User: What is the starting design, and how does it sit on its target?

The target is an RTX toxin-activating lysine-acyltransferase from Pseudomonadota: MENTKQVKVLTALESLGSIIFLAMNSPVHRNWLISDVETNFLPALSTGQCKIYFAGPERPIAFVTWAIVDDATHSKLLEDGITPHESKWASGKNLWFIDVVAPFGDSVMVIRDMRKNYFSGQNAYSIRRNTDGSIKRFQRWFNVR

The starting design is a 69-residue minibinder: MSSFYPFQITSENSEEVTPELQRGFNEFVRRYLEERGEDPDDGGFLRISREELEELLREFLEARRRARR

Backbone model:
């Protein structure tokens, strides 16, 4: 047998389970309600605007979500930082990183992957939050390369 | 849950999982569900077994390899 790369796939429920596992290990996200999962994570799954990272065959280590929203939703995000309703996650052209969940120390790898392979040449926005979930600041990323 | 949830492709080397690969596979699965008379946006993702999903992935990768020839 030759050493071949093996691309595998998660079922929808396995994806959700991996995401919940990661959130349970995150100091910020572990305090969320189940309804916060519905509000913040399920839109990313339904649009496919997320990526789960693995170290080894069945060990999720990080996950990132993003929304690409219309101008009205973008303006509301800049005003209040509230995660958009599910119907808006693929509504326009304004890229926002909604969640980066890397509880085992892999956030640099995730950010590098996003900048290099997904959003090169695009402007992006994100929200830096305090551990209690409140907004610390908004970030803008110009010409992400 | 009633929405189609794009499936996550994984690899031991995460850089092998590109946005193009992810989108292509999820379109492949959507088409498969539609050809069977299922509505992909109404619970279809829950009815696909792991074995079936793995078969679909193999077929997708084979078709992609032929197209790149």
């Amino acid at each position: 047998m030759e050493n071949t790369k093996q691309v595998k796939v998660l079922t929808a429920l396995e994806s959700l389970g991996s995401i919940i596992f990661l959130a349970m290990n995150s100091p910020v996200h572990r305090n969320w309600l189940i309804s916060d999962v519905e509000t913040n994570f399920l839109p990313a799954l339904s649009t496919g605007q997320c990526k789960i990272y693995f170290a080894g065959p069945e060990r999720p280590i990080a996950f990132v979500t993003w929304a690409i929203v219309d101008d009205a939703t973008h303006s509301k995000l800049l005003e209040d930082g509230i995660t958009p309703h599910e119907s808006k996650w693929a509504s326009g052209k304004n890229l926002w990183f909604i969640d980066v969940v890397a509880p085992f120390g892999d956030s640099v790898m995730v950010i590098r992957d996003m900048r290099k392979n997904y959003f090169s040449g695009q402007n992006a926005y994100s929200i830096r939050r305090n551990t209690d979930g409140s907004i610390k600041r908004f970030q803008r990323w110009f010409n992400v390369r | 849950m009633s929405s189609f949830y794009p499936f996550q492709i994984t690899s031991e080397n995460s850089e092998e999982v590109t946005p193009e690969l992810q989108r292509g596979f999820n379109e492949f699965v959507r088409r498969y569900l539609e050809e069977r008379g299922e509505d992909p946006d109404d619970g279809g993702f829950l009815r696909i077994s792991r074995e079936e999903l793995e078969e679909l992935l193999r077929e997708f990768l084979e078709a992609r390899r032929r197209a790149r020839r």

Model: It has no reliably predicted placement, so its contacts are unknown. All structures and binding effects here are computed, not measured. Each trial changes the best binder so far, called the parent.

User: Trial 1 makes Q8->F in the binder's N-terminal loop and L57->Y in helix 2. Does that improve predicted binding?

Model: No, it's roughly neutral, so the parent stays. A pose does emerge: F8 makes a backbone hydrogen bond with target L10 and rests against S15, L45, C50 and I52, while Y57 meets target V7 and V9.

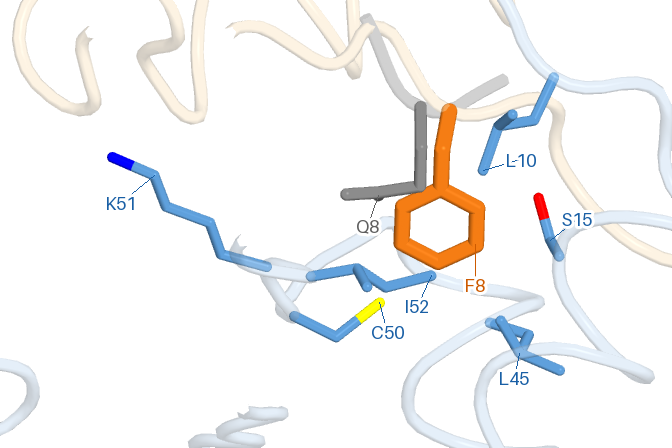
Q8->F beside target L10, L45, C50 and I52, with the old side chain gray, the new one orange and the target blue. Throughout, dashed lines are the polar contacts of just the one model drawn; the text counts only contacts that most of the models share.

User: Trial 2 makes L21->A in helix 1 and L61->I in helix 2. How does it compare with the parent?

Model: It is predicted to bind comparably. Its placement is uncertain too, so this says little about either leucine.

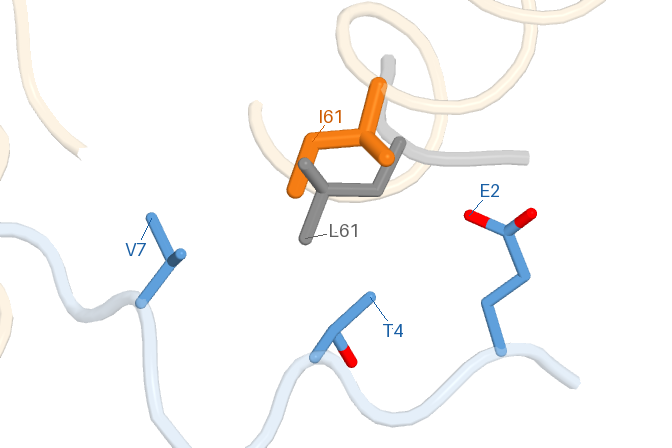
L61->I with target E2, T4 and V7.

User: Would I regret ordering trial 3, with V17->E and L46->V in loops and R50->F in helix 2?

Model: Probably; predicted binding gets worse. Neither design has a dependable pose to explain why.

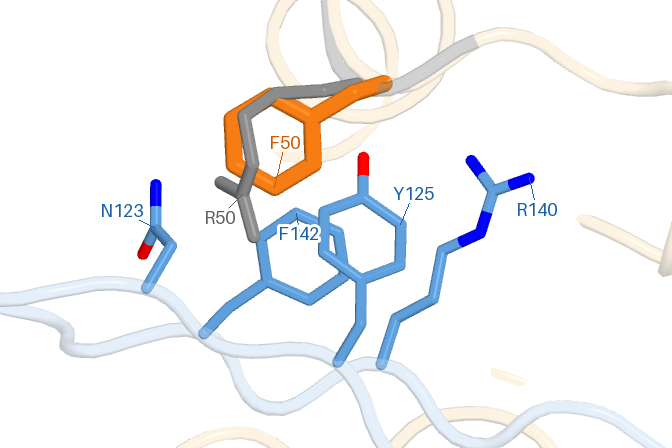
R50->F with target N123, Y125, R140 and F142, the old binder overlaid on the new pose.

User: Trial 4 combines F4->W and E15->D in the loop with E54->V in helix 2. What happens to binding?

Model: The prediction leaves it as is, and the start remains the parent. W4 lies against target A12, L16 and L42, and V54 grazes target V9. D15 forms a salt bridge with target K116 and a hydrogen bond with N117, but sits near the like-charged D113.

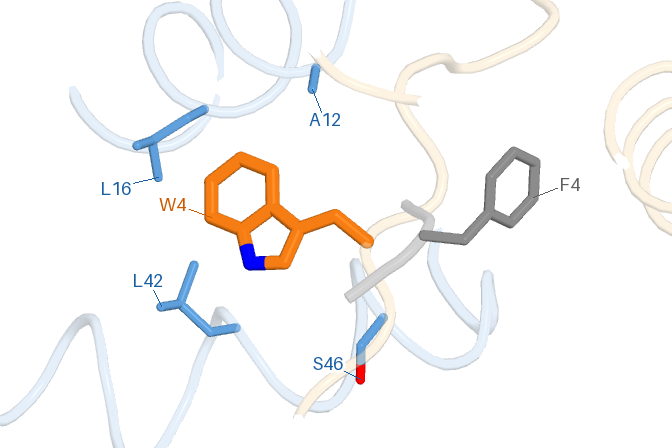
F4->W with target A12, L16, L42 and S46.

User: Would trial 5, with the loop changes T10->V and S14->P, give me a better binder?

Model: Yes, a better predicted binder, and the new parent. V10 makes a backbone hydrogen bond with target K8 and nestles against K8, L10 and F54. P14 rests on target Y53, its backbone bonding to K51. Valine suits an extended chain beside nonpolar residues, and proline may stiffen the loop, but their effects can't be separated.

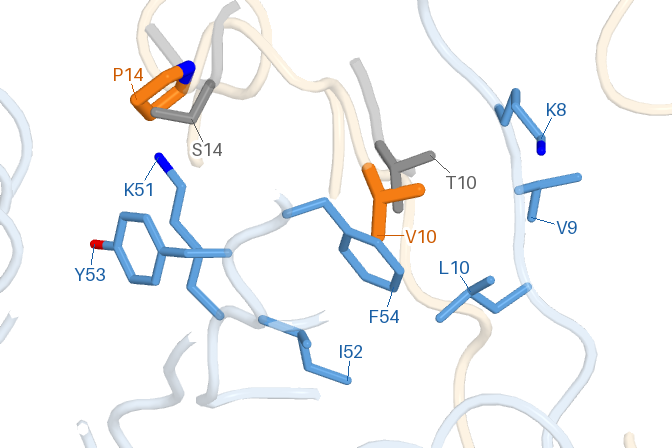
T10->V and S14->P with target K8, L10, K51, Y53 and F54.

User: Trial 6 makes F4->N, S11->V and, in helix 1, P19->D. The old residues touch target S46, V7 and Y118, respectively. Tighter or looser?

Model: Looser, by prediction, and the pose becomes uncertain. Replacing nonpolar rings with polar groups may cost packing, though S11->V could also be responsible.

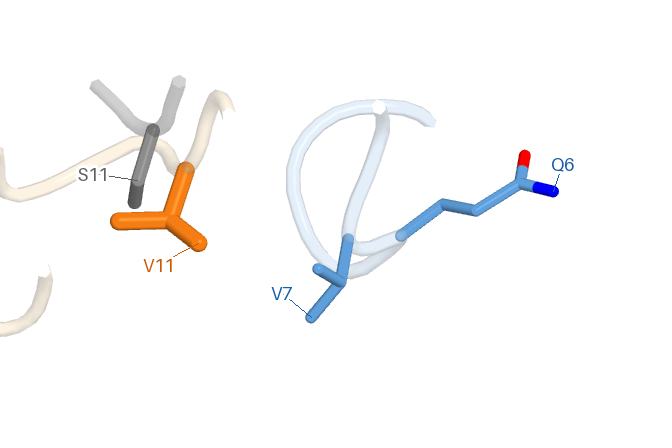
S11->V with target Q6 and V7.

User: Trial 7 makes Q8->L and N13->D in the loop. Q8 lies against target L10 and bonds to its backbone; N13 has no stable contact. Does binding improve?

Model: Yes, in the prediction, and both changes carry forward. L8 keeps the backbone bond and reaches target C50 and I52, while D13 makes no lasting contact. Binder Y5 and P6 gain packing as F4 and F7 lose some. Leucine plausibly suits this nonpolar patch, but it isn't tested alone, and phenylalanine reached the same patch in trial 1 without a gain.

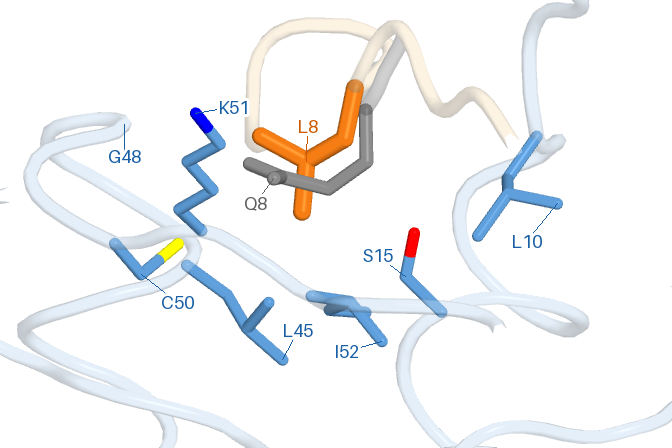
Q8->L with target L10, L45, C50 and I52.

User: Trial 8 makes S3->K, F4->Y and I9->L in the loop. S3 grazes target E86, F4 grazes target S46, and I9 contacts target V7. How does it compare?

Model: It is predicted to bind better and becomes the parent. K3 forms a salt bridge with target E86 and leans on S46, Y4 still only brushes S46, and L9 covers both target V7 and V9. Binder E16 also gains contacts with target N3 and T4. Charge pairing and broader nonpolar coverage may both contribute.

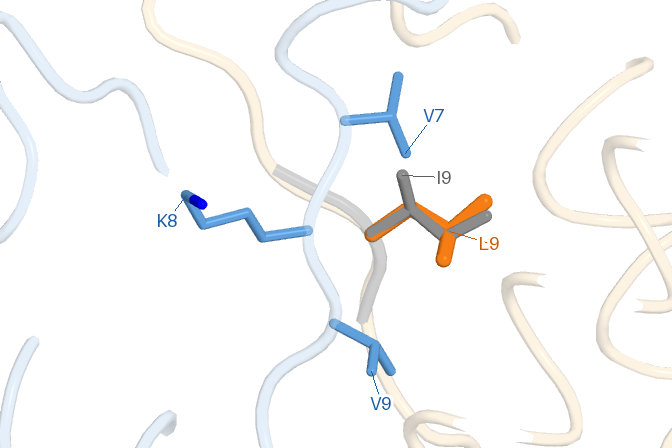
I9->L with target V7, K8 and V9.

User: Trial 9 makes E16->D in the loop, plus L21->A and Q22->N in helix 1. E16 hydrogen-bonds to target N3 and the backbone of K5, Q6 and V7. L21 sits against target T4 and V7, and Q22 has no steady partner. Would I regret this order?

Model: Probably; predicted binding gets worse. D16 only rests on target V7, A21 loses contact, and N22 skims target G48. The shorter side chains at 16 and 21 seem to fall short of the target's N-terminal segment.

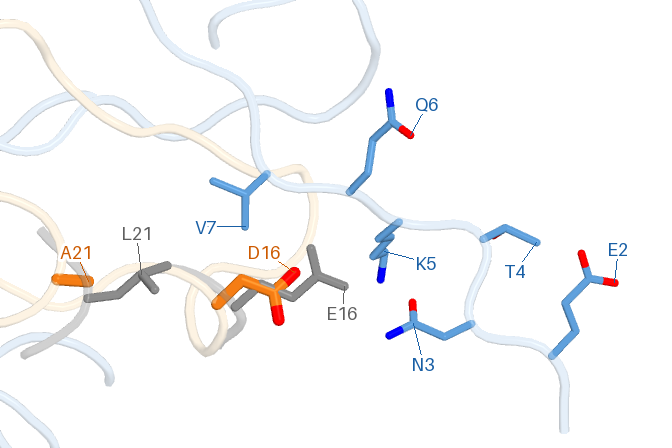
E16->D and L21->A with target N3, T4, K5, Q6 and V7.

User: Trial 10 pairs E16->D, at that same hydrogen-bonding position, with R69->Q at the binder's tail, which has no stable contact. What is the effect?

Model: Predicted binding stays about as is, and the parent stands. D16 only brushes target Q6 and V7, and Q69 stays free. E16's bonds appear dispensable, which points toward L21->A or Q22->N in trial 9.

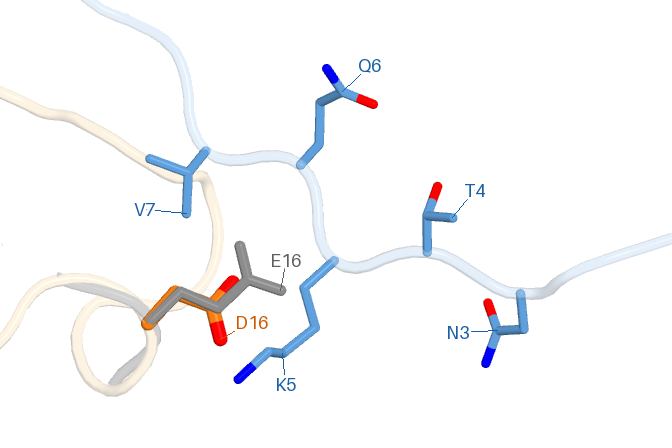
E16->D with target N3, T4, K5, Q6 and V7.

User: Trial 11 makes E15->D and L57->V. E15 bonds with target K116 and N117 near D113, and L57 spans target V7, K8 and V9. Would I get a better binder?

Model: No, a worse one, by prediction. D15 keeps the same partners, but V57 reaches only target V9, and some loop contacts slip. Valine is probably too short to cover this stretch from helix 2.

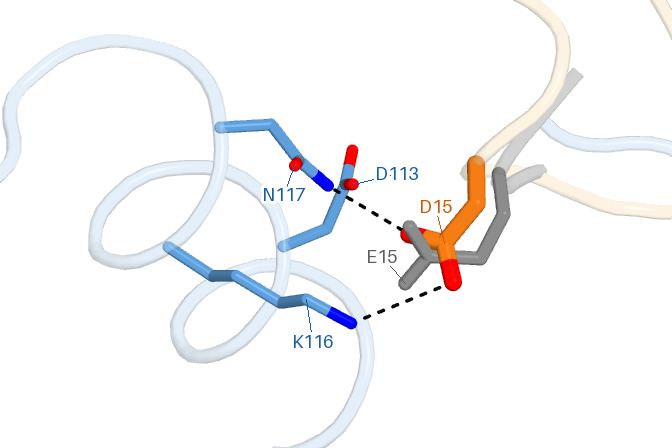
E15->D with target D113, K116 and N117.

User: Trial 12 makes E16->D and E38->L. E16 bonds to the target's N-terminal segment, while E38, in a loop, has no steady contact. Tighter or looser?

Model: Neither, really, in the prediction. D16 grazes target N3, Q6 and V7, and L38 finds no partner, so its nonpolar surface seems to add nothing.

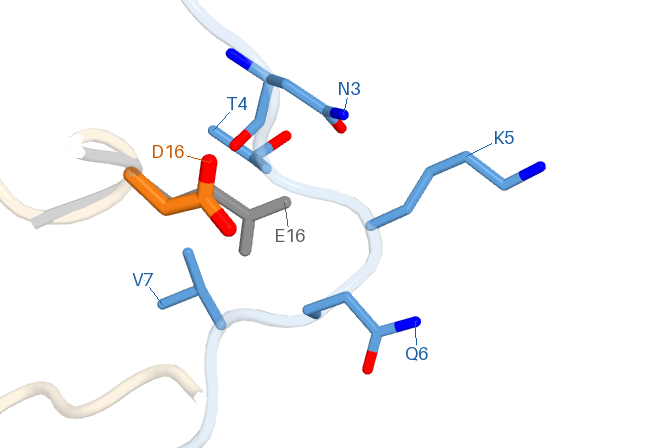
E16->D with target N3, T4, K5, Q6 and V7.

User: Trial 13 takes E15->D, beside target K116 and N117, with E38->L, off the interface. Does binding improve?

Model: No, it's predicted to be roughly neutral. D15 keeps the salt bridge and hydrogen bond, and L38 remains unengaged. Either acid seems to serve at 15, strengthening the case against L57->V in trial 11.

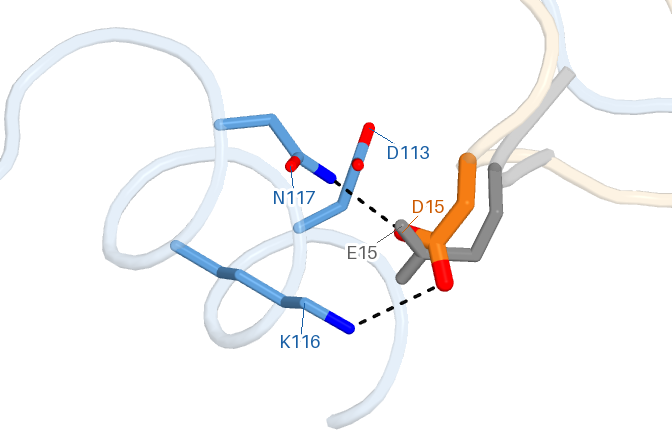
E15->D with target D113, K116 and N117.

User: Trial 14 makes P14->Q and, in helix 1, F25->L. P14 rests on target Y53 and bonds to K51, and F25 covers target V9. How does it compare?

Model: It is predicted to bind worse. Q14 keeps both contacts, but L25 hardly reaches target V9, and binder K3 loses its salt bridge. Thinner packing or a more flexible loop could be the cause.

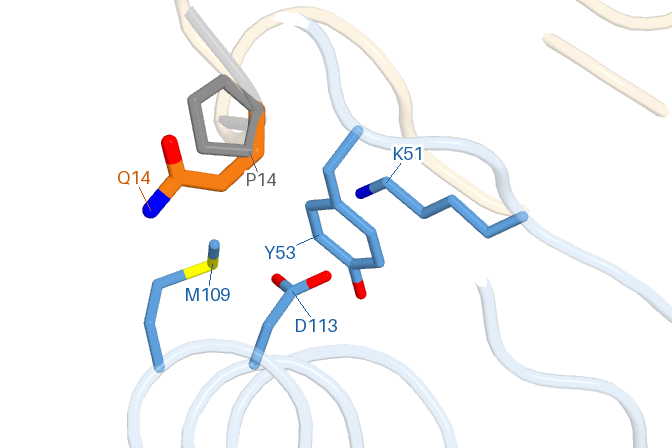
P14->Q with target K51, Y53, M109 and D113.

User: Trial 15 makes E15->D and E16->D, shortening the acids that bond to target K116 and N3, respectively. Would I regret it?

Model: Not really; predicted binding is about unchanged, and the parent stays. D15 holds its partners while D16 loses its hydrogen bonds. New packing by binder E12 on target A55 and binder F45 on target L13 may compensate.

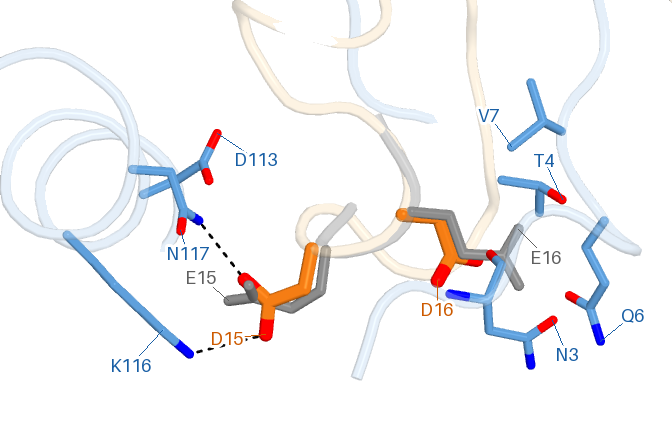
E16->D and E15->D with target N3, Q6, V7, D113, K116 and N117.

User: Trial 16 makes P6->M and S11->V in the loop. P6 lies against target S46 and G48, and S11 against target V7. What happens to binding?

Model: Predicted binding erodes sharply, and the placement becomes unreliable. Losing proline may loosen the loop, or branched valine may fit poorly at 11. S11->V also appears in trial 6, where the pose is likewise lost, but it is never tested alone.

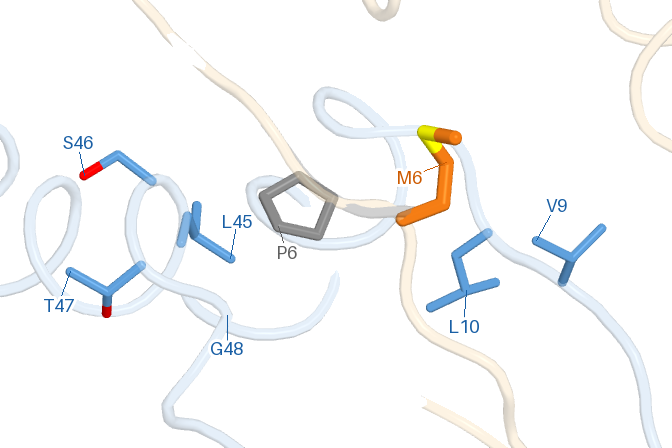
P6->M with target L45, S46, T47 and G48, the variant overlaid on the parent's pose.

User: Which design is best overall?

Model: The one from trial 8, carrying S3->K, F4->Y, Q8->L, I9->L, T10->V, N13->D and S14->P. It has a confident pose and is predicted to bind far better than the start.

Its sequence is: MSKYYPFLLVSEDPEEVTPELQRGFNEFVRRYLEERGEDPDDGGFLRISREELEELLREFLEARRRARR

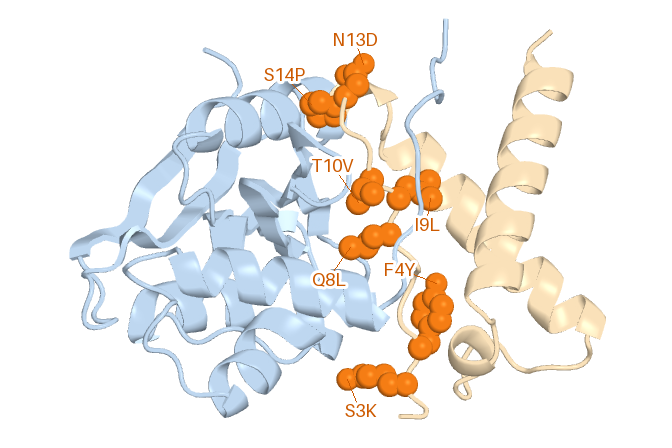
The final complex, with the target pale blue, the binder pale orange and side chains that differ from the start as orange spheres.

User: What does this target want from a binder?

Model: The predictions favor an extended loop whose positions 8 and 10 pair with the backbone of target L10 and K8. Nonpolar L8, L9 and V10 cover target C50, I52, V7, V9 and F54, with P14 against target Y53. From the helices, large nonpolar L21, F25, L53, L57 and L61 enclose the target's stretch from T4 to T11.

Around this core, the favored design places K3 by target E86 and either acid at 15 by target K116. Its R50 pairs with target E14, and R64 and R68 with target E2, though those pairs aren't tested in this pose. Position 16 tolerates either acid, and changes at 38 and 69 bring no predicted gain.

The predictions argue against shrinking 21, 25 or 57, replacing the prolines at 6, 14 or 19, or putting valine at 11, although each warning comes from changes made in combination.